Shaping a nanobody against CutA

The binder covers a patch of the bacterial divalent-cation tolerance protein CutA formed mainly by two helices and the loop after one of them. The surface mixes nonpolar side chains with charged and polar ones. All structures and outcomes here are computed, and none of these binders has been made or tested.

The target sequence: MRLIMCSCPKEVADTIANAVVESRLAALVNAVSGVKTTSLRKEAPCVQEETVLFIQTPIEHLEPLFELLASLHPSKAPAIIALPITSGNYEYLKWAEETLVSQTRTNNSSEI

The starting nanobody, our first lead: EVQLVESGGGLVQAGGSLRLSCVASGIPFLSYALAWYRQPPGNERDWVATIYKKYIIYADSVKGRFTVSRDNAKNTLYLQMNSLEPEDTATYYCWDPQNNIWGQGTLVTVSS

This is the structural model for those sequences.
Amino acid sequence: MRLIMCSCPKEVADTIANAVVESRLAALVNAVSGVKTTSLRKEAPCVQEETVLFIQTPIEHLEPLFELLASLHPSKAPAIIALPITSGNYEYLKWAEETLVSQTRTNNSSEI
Amino acid sequence: EVQLVESGGGLVQAGGSLRLSCVASGIPFLSYALAWYRQPPGNERDWVATIYKKYIIYADSVKGRFTVSRDNAKNTLYLQMNSLEPEDTATYYCWDPQNNIWGQGTLVTVSS
């Protein structure tokens, strides 16, 4: 399991969150609104209001999740990072994985 | 290789409408992300809208006035721009985020 942190403009956050869940890339998405992001713009501090998405996903979903996030994110260098989940509540992590595995199998056509 | 060609730019009066086209080649059009950007004179490129699969997202500045659509038979992405304002004056670009490929741009001038 990986924890993904994605910072994005508020106008894209809901669509990204819905797309992630609809694509079965995560069981849920946490959105934190009203986040103040300070960075340098033209060598001066600039504060922007953003939304931060937290997404927990199995390793096998990481590549398609990154593709979806980057495709919907308006930045050319989107703030998308992944952290390992070293431990957590067993029943929660079990639910998060099992919700994504209903009847889905690997689509590796080279074996078929 | 990926190639993007924009067209449909021109001079229009404020309150008018214009439809831009982006003809895409060398990509699987239905499964690919494409975006509209604009660069006002003397300024940085600003994100306008993104389409990826069934998802379409707009910048707040154009929401309700601009509409993205596509014609899969022609491999063409459209930007319908209504209720144009002088602030919409820019060179409009089509962008492929996955390959970081830009079109040549098409100029839109909105006169007051």

Numbering runs sequentially along each chain, without an antibody scheme. Mutations are always in the binder.

We begin with T50V+K54H+Y55L, all in CDR2. T50 grazes target S71 and L72, K54 forms a salt bridge with target E22, and Y55 rests on target T15 and A19 while hydrogen-bonding to E22. The variant ranks far worse, with no reliable pose. Both polar links to E22 are altered at once, a possible cause, but no mutation can be singled out.

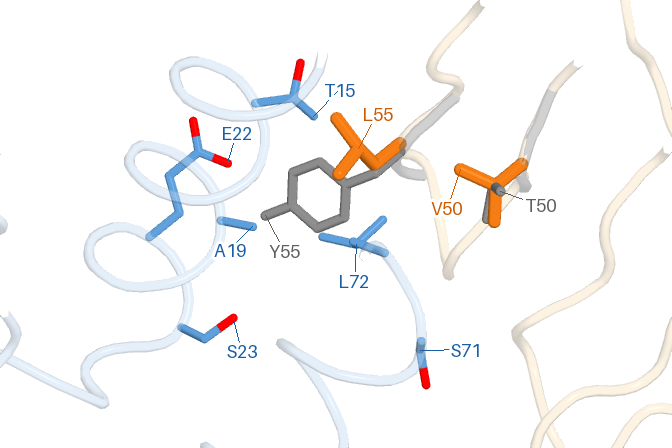
Y55L and T50V on the lead's pose near target T15, A19, E22, S23, S71 and L72, with old side chains gray, new ones orange and target residues blue. Dashes in these pictures mark polar contacts in a single prediction; the text goes by what most predictions agree on, which may be fewer bonds.

K54E reverses the charge of the lysine paired with target E22. Predicted affinity falls sharply, and no convincing complex emerges. The two carboxylates probably repel each other.

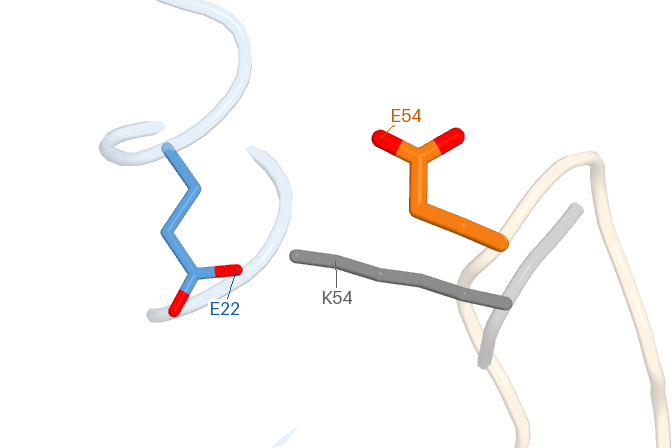
K54E beside target E22.

Y55W+W95T+Q98S changes the tyrosine at target T15, A19 and E22, plus two CDR3 residues: W95 lies against target K76, and Q98 hydrogen-bonds to target E67 and S71. This ranks worse. W55 keeps A19 and the E22 bond, trading T15 for S23, L68 and L72. Neither T95 nor S98 holds a contact, so the shortened CDR3 side chains may be the cost.

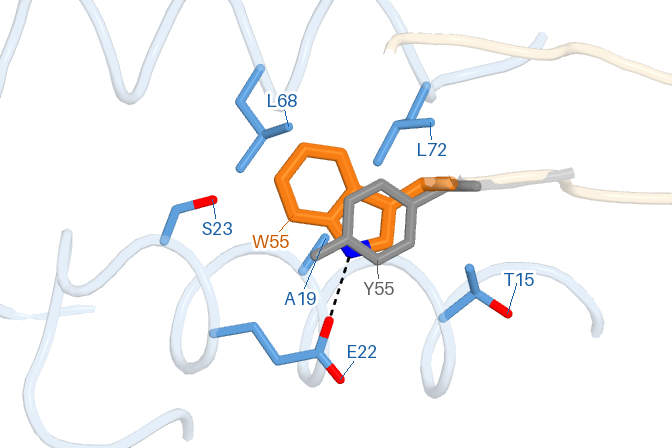
Y55W among target T15, A19, E22, S23, L68 and L72.

Y52E replaces a CDR2 ring that packs against target L68, S71 and L72. The result ranks far worse and has no dependable pose. Burying a charge against leucines is costly, which likely compounds the loss of the ring.

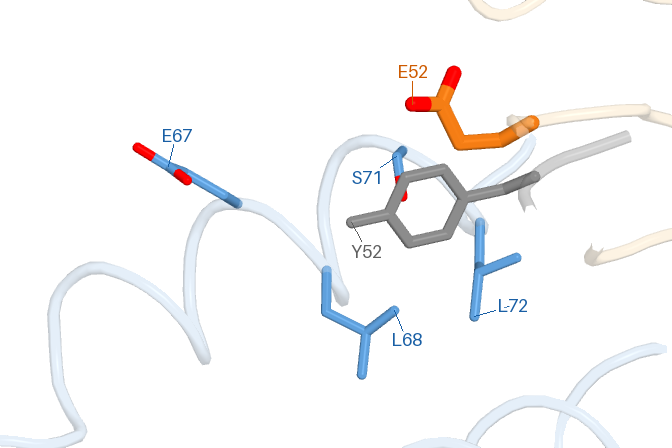
Y52E near target E67, L68, S71 and L72.

T50I+Y52I+I57L alters that same ring, the threonine brushing target S71 and L72, and CDR2's I57, which sits on target V12, T15 and L72. Predicted affinity falls. The binder adopts a different pose, with I50 on target S23, I52 on P64, E67 and L68, and L57 just reaching L25 and H61. Nonpolar character alone seems insufficient to preserve the fit.

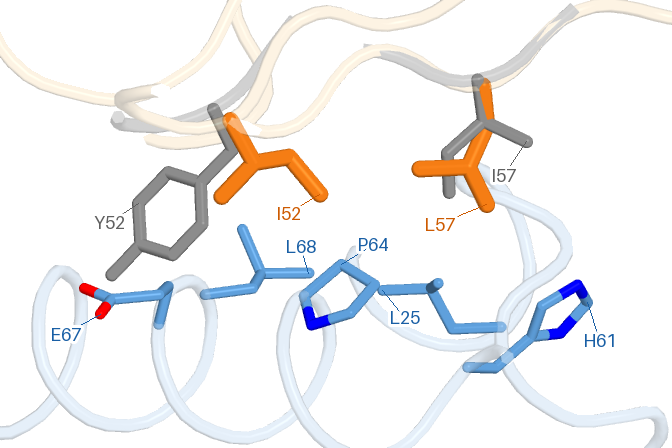
Y52I and I57L with target L25, H61, P64, E67 and L68, the old binder overlaid on the variant's pose.

In A33N+Y55I+W95Q, the old residues are a CDR1 alanine against target S71, the tyrosine at T15, A19 and E22, and the tryptophan on K76. The variant ranks far worse, and its placement is uncertain. Losing aromatic packing and crowding S71 are both plausible causes.

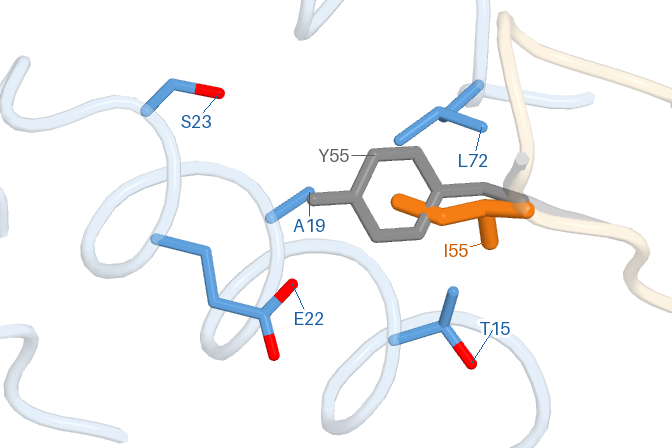
Y55I on the lead's pose, by target T15, A19, E22, S23 and L72.

I57F puts a ring in place of the isoleucine touching target V12, T15 and L72. There is a steep fall in predicted affinity, with no trustworthy pose. Phenylalanine is probably too bulky for this space between the helices.

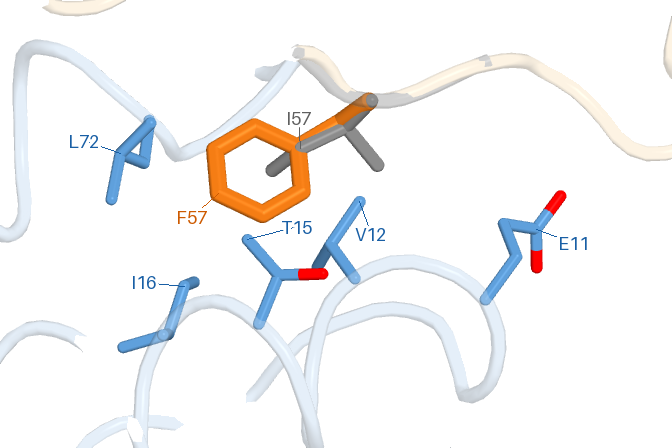
I57F on the lead's pose, amid target E11, V12, T15, I16 and L72.

K54H, now alone, replaces the salt-bridge partner of target E22. The ranking is essentially unchanged. H54 only brushes E22, while W95 gains packing on target S75. The bridge thus appears dispensable, although an acid here is penalized, and K54H alone cannot explain the first variant's fall.

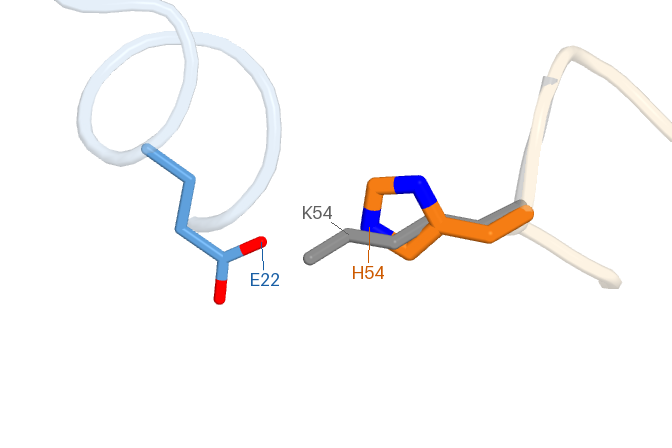
K54H next to target E22.

I57V trims one carbon from the side chain on target V12, T15 and L72. It ranks better and becomes the current lead. V57 keeps V12 and T15, Y55 picks up L72, and framework E44 gains a salt bridge with target K42. The smaller residue may let CDR2 settle more comfortably.

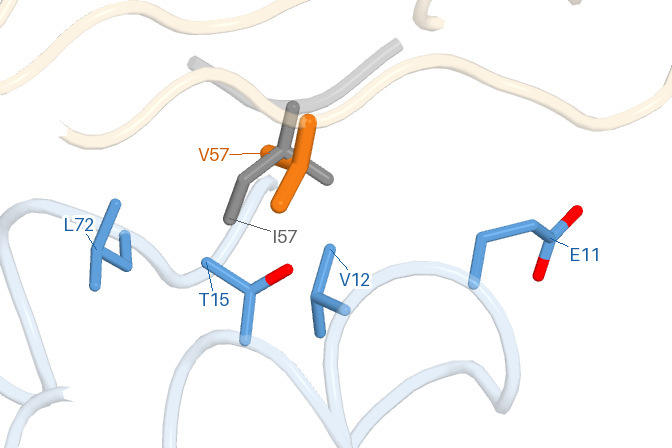
I57V with target E11, V12, T15 and L72.

Y52D+Y55I+A59T changes the tyrosine on target L68, S71 and L72, the tyrosine on T15, A19, L72 and E22, and a CDR2 alanine that skims E11. Predicted affinity falls a long way, and no pose is well supported. An acid at binder position 52 is suspect after Y52E, though the other mutations may contribute.

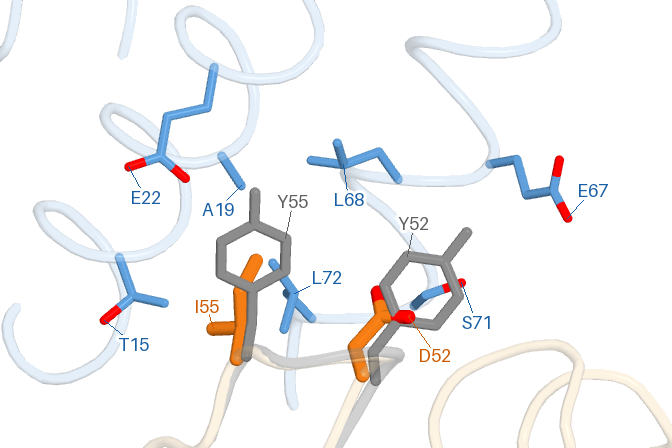
Y55I and Y52D on the lead's pose, near target T15, A19, E22, E67, L68, S71 and L72.

Next is A33Y+Y58R+Q98M. A33 packs against target S71, Q98 hydrogen-bonds to it, and Y58 in CDR2 lightly touches target E11. The combination ranks far worse, without a credible pose. A tyrosine may not fit where alanine did, but its effect is not isolated.

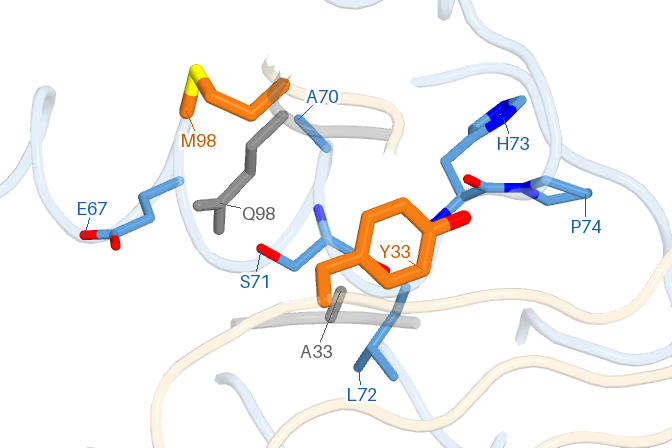
A33Y and Q98M on the lead's pose, with target E67, A70, S71, L72, H73 and P74.

N100D places an acid at a CDR3 position that grazes target K76. Predicted affinity holds about level. D100 forms a salt bridge with K76, but the one between binder E44 and target K42 disappears, so the changes may cancel. The lead keeps N100.

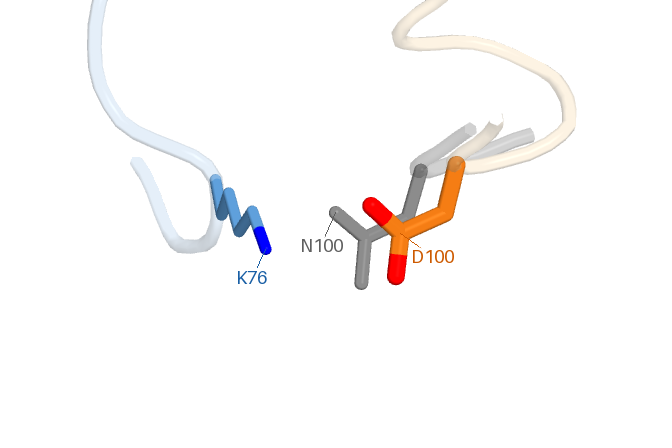
N100D beside target K76.

Y52N+I56F+P97L replaces the ring on target L68, S71 and L72, a CDR2 isoleucine with a glancing contact to target T15, and a CDR3 proline with no regular partner. This variant ranks far worse and cannot be placed with confidence. Lost packing at binder position 52 is a reasonable, unproven explanation.

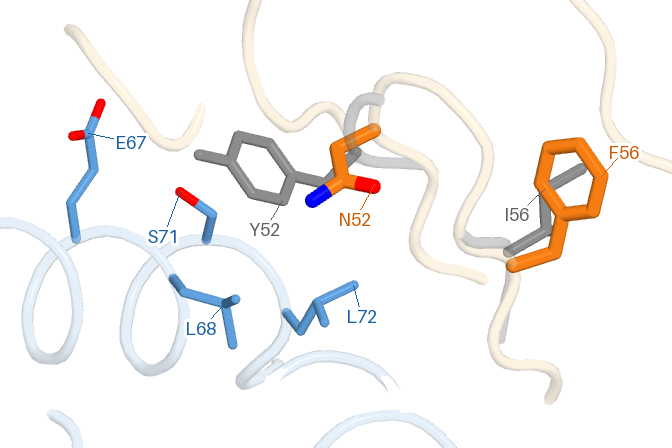
Y52N and I56F on the lead's pose, with target E67, L68, S71 and L72.

A33S+P97R+Q98K changes that same proline along with the alanine that packs on target S71 and the glutamine that hydrogen-bonds to it. Predicted affinity rises, and all three mutations join I57V in the current lead. S33 keeps the packing and adds a hydrogen bond to the S71 backbone. R97 lies against target A70 and bonds to the backbone of A70, H73 and S75, while K98 has no lasting contact. Binder D60 also gains a backbone hydrogen bond with target E11. Arginine suits the free carbonyls at a helix end, which may explain the gain, but the credit belongs to the set.

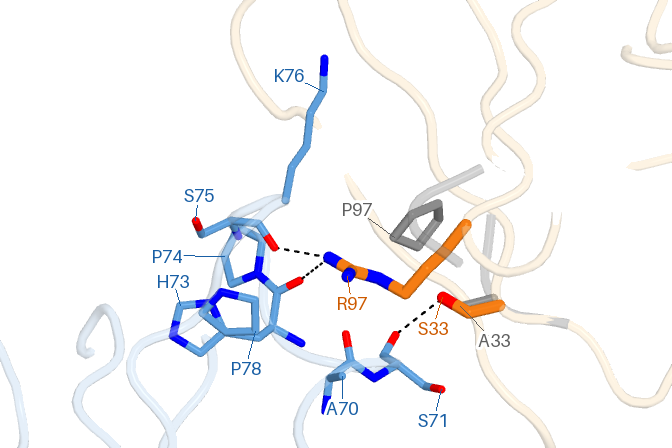
P97R and A33S near target A70, S71, H73, P74, S75, K76 and P78.

K53L+W95R+R97E alters a CDR2 lysine with no steady partner, the tryptophan on target K76, and the arginine bonded to A70, H73 and S75. It ranks far worse. E97 loses those contacts, R95 puts positive charge near K76, and L53 scarcely reaches target I112. Binder Y37 loses its bond to the target P74 backbone and W102 its packing on K76, although K63 gains a bond to the E11 backbone. Both new CDR3 charges appear mismatched to this loop.

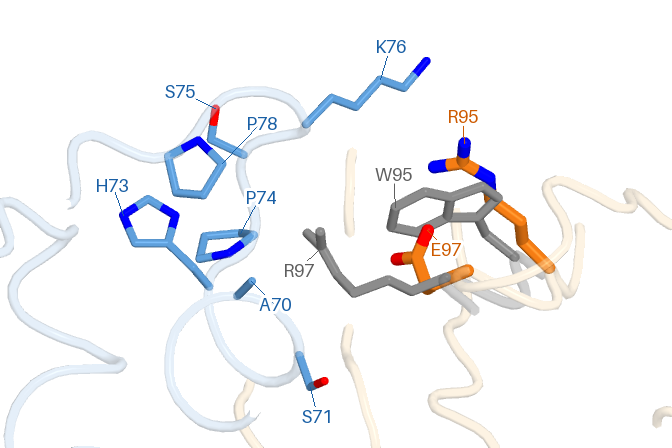
R97E and W95R by target A70, S71, H73, P74, S75, K76 and P78.

N100D returns on the current lead, where N100 makes no consistent contact. The two rank about equally. The salt bridge with target K76 forms again, but binder W102 no longer packs on that lysine, perhaps an even trade.

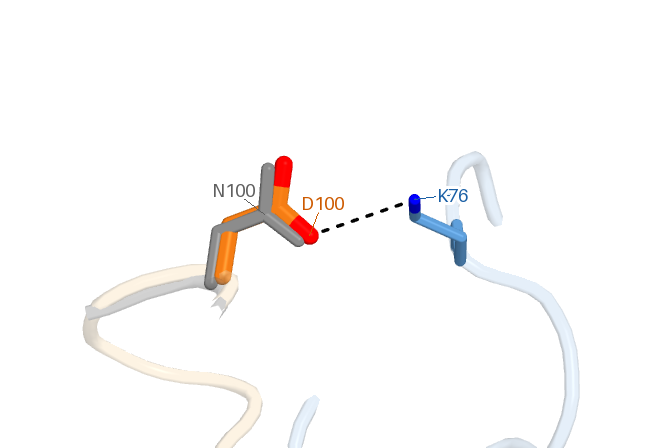
N100D and target K76.

S33D+I56V+R97L changes the serine bonded to target S71, the isoleucine brushing T15, and the arginine bonded to A70, H73 and S75. A large fall in predicted affinity follows, with no reliable pose. Neither aspartate nor leucine can donate side-chain hydrogen bonds to backbone carbonyls, a likely contributor.

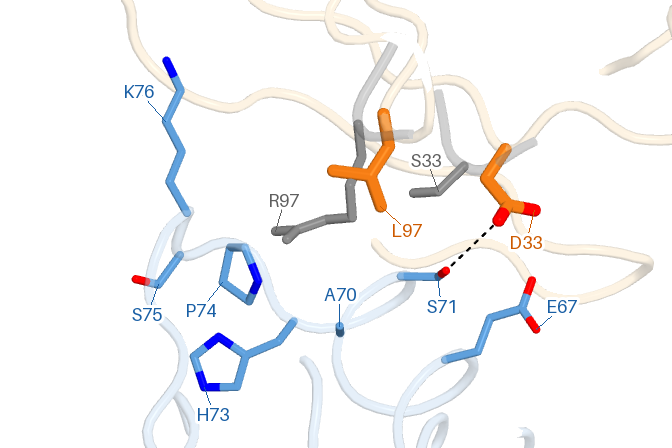
R97L and S33D with target E67, A70, S71, H73, P74, S75 and K76.

S33K lengthens the residue that packs on target S71 and bonds to its backbone. The variant ranks far worse. K33 packs on target E67 and forms a salt bridge with it, but the S71 contacts go, as does R97's bond to target S75. The long side chain seems to disturb a close fit that the new charge pair cannot replace.

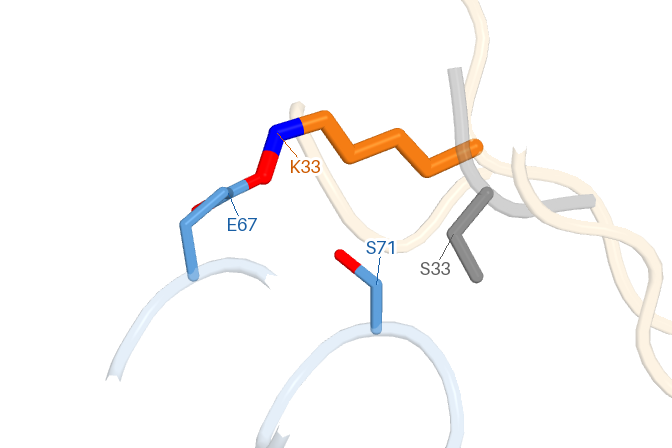
S33K with target E67 and S71.

L30S changes a CDR1 leucine that has no steady contact with CutA. Predicted affinity hardly moves. Serine makes no contact either, as expected for a position outside the interface, and the lead stays as it is.

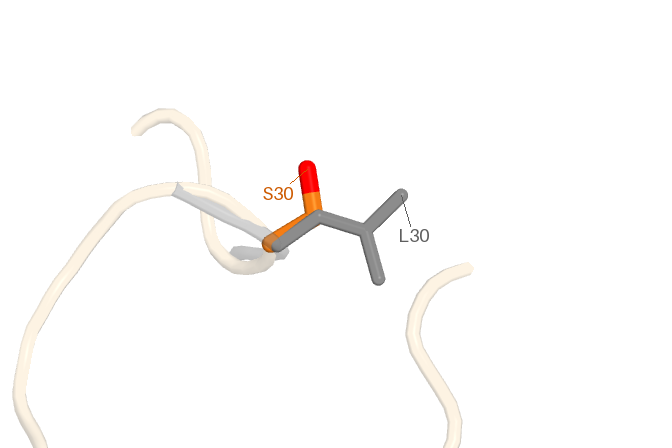
L30S, with no target residue close enough to draw.

The best design is therefore A33S+I57V+P97R+Q98K. It ranks far better than the start, and its predicted interface is moderately confident.

Its sequence: EVQLVESGGGLVQAGGSLRLSCVASGIPFLSYSLAWYRQPPGNERDWVATIYKKYIVYADSVKGRFTVSRDNAKNTLYLQMNSLEPEDTATYYCWDRKNNIWGQGTLVTVSS

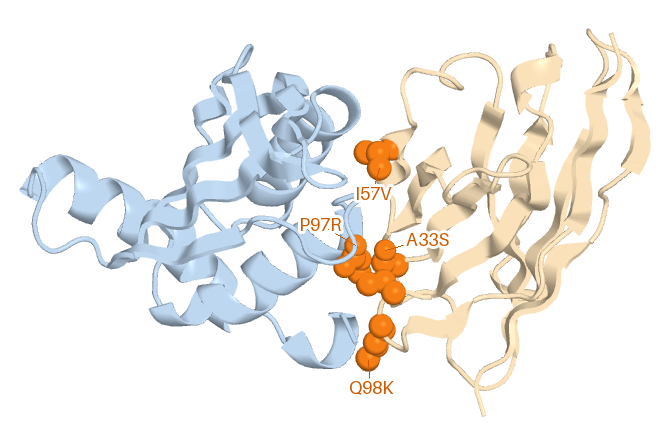
The final complex, with the target pale blue, the binder pale orange and side chains that differ from the start as orange spheres.

Against the two helices of CutA, the predictions favor aromatic packing from binder Y52 on target L68, S71 and L72, and from Y55 on T15, A19 and L72, with a hydrogen bond to E22. Binder position 57 does best with a small nonpolar valine on target V12 and T15. Position 54 accepts lysine or histidine opposite target E22, and position 33 suits a small residue, such as serine, against target S71.

At the helix end and loop, the favored design has R97 donating hydrogen bonds to the target backbone and W95 and W102 packing on target K76. Framework Y37 and W47 hold target P74, W47 also meets V12, and D60 pairs with target K10, though these framework residues are never varied.

The predictions argue against acids at binder positions 52 and 54, bulk at 33 and 57, and, less conclusively, giving up Y55, W95 or R97. Added salt bridges at 33 or 100 bring no predicted gain, and each comes with the loss of another contact.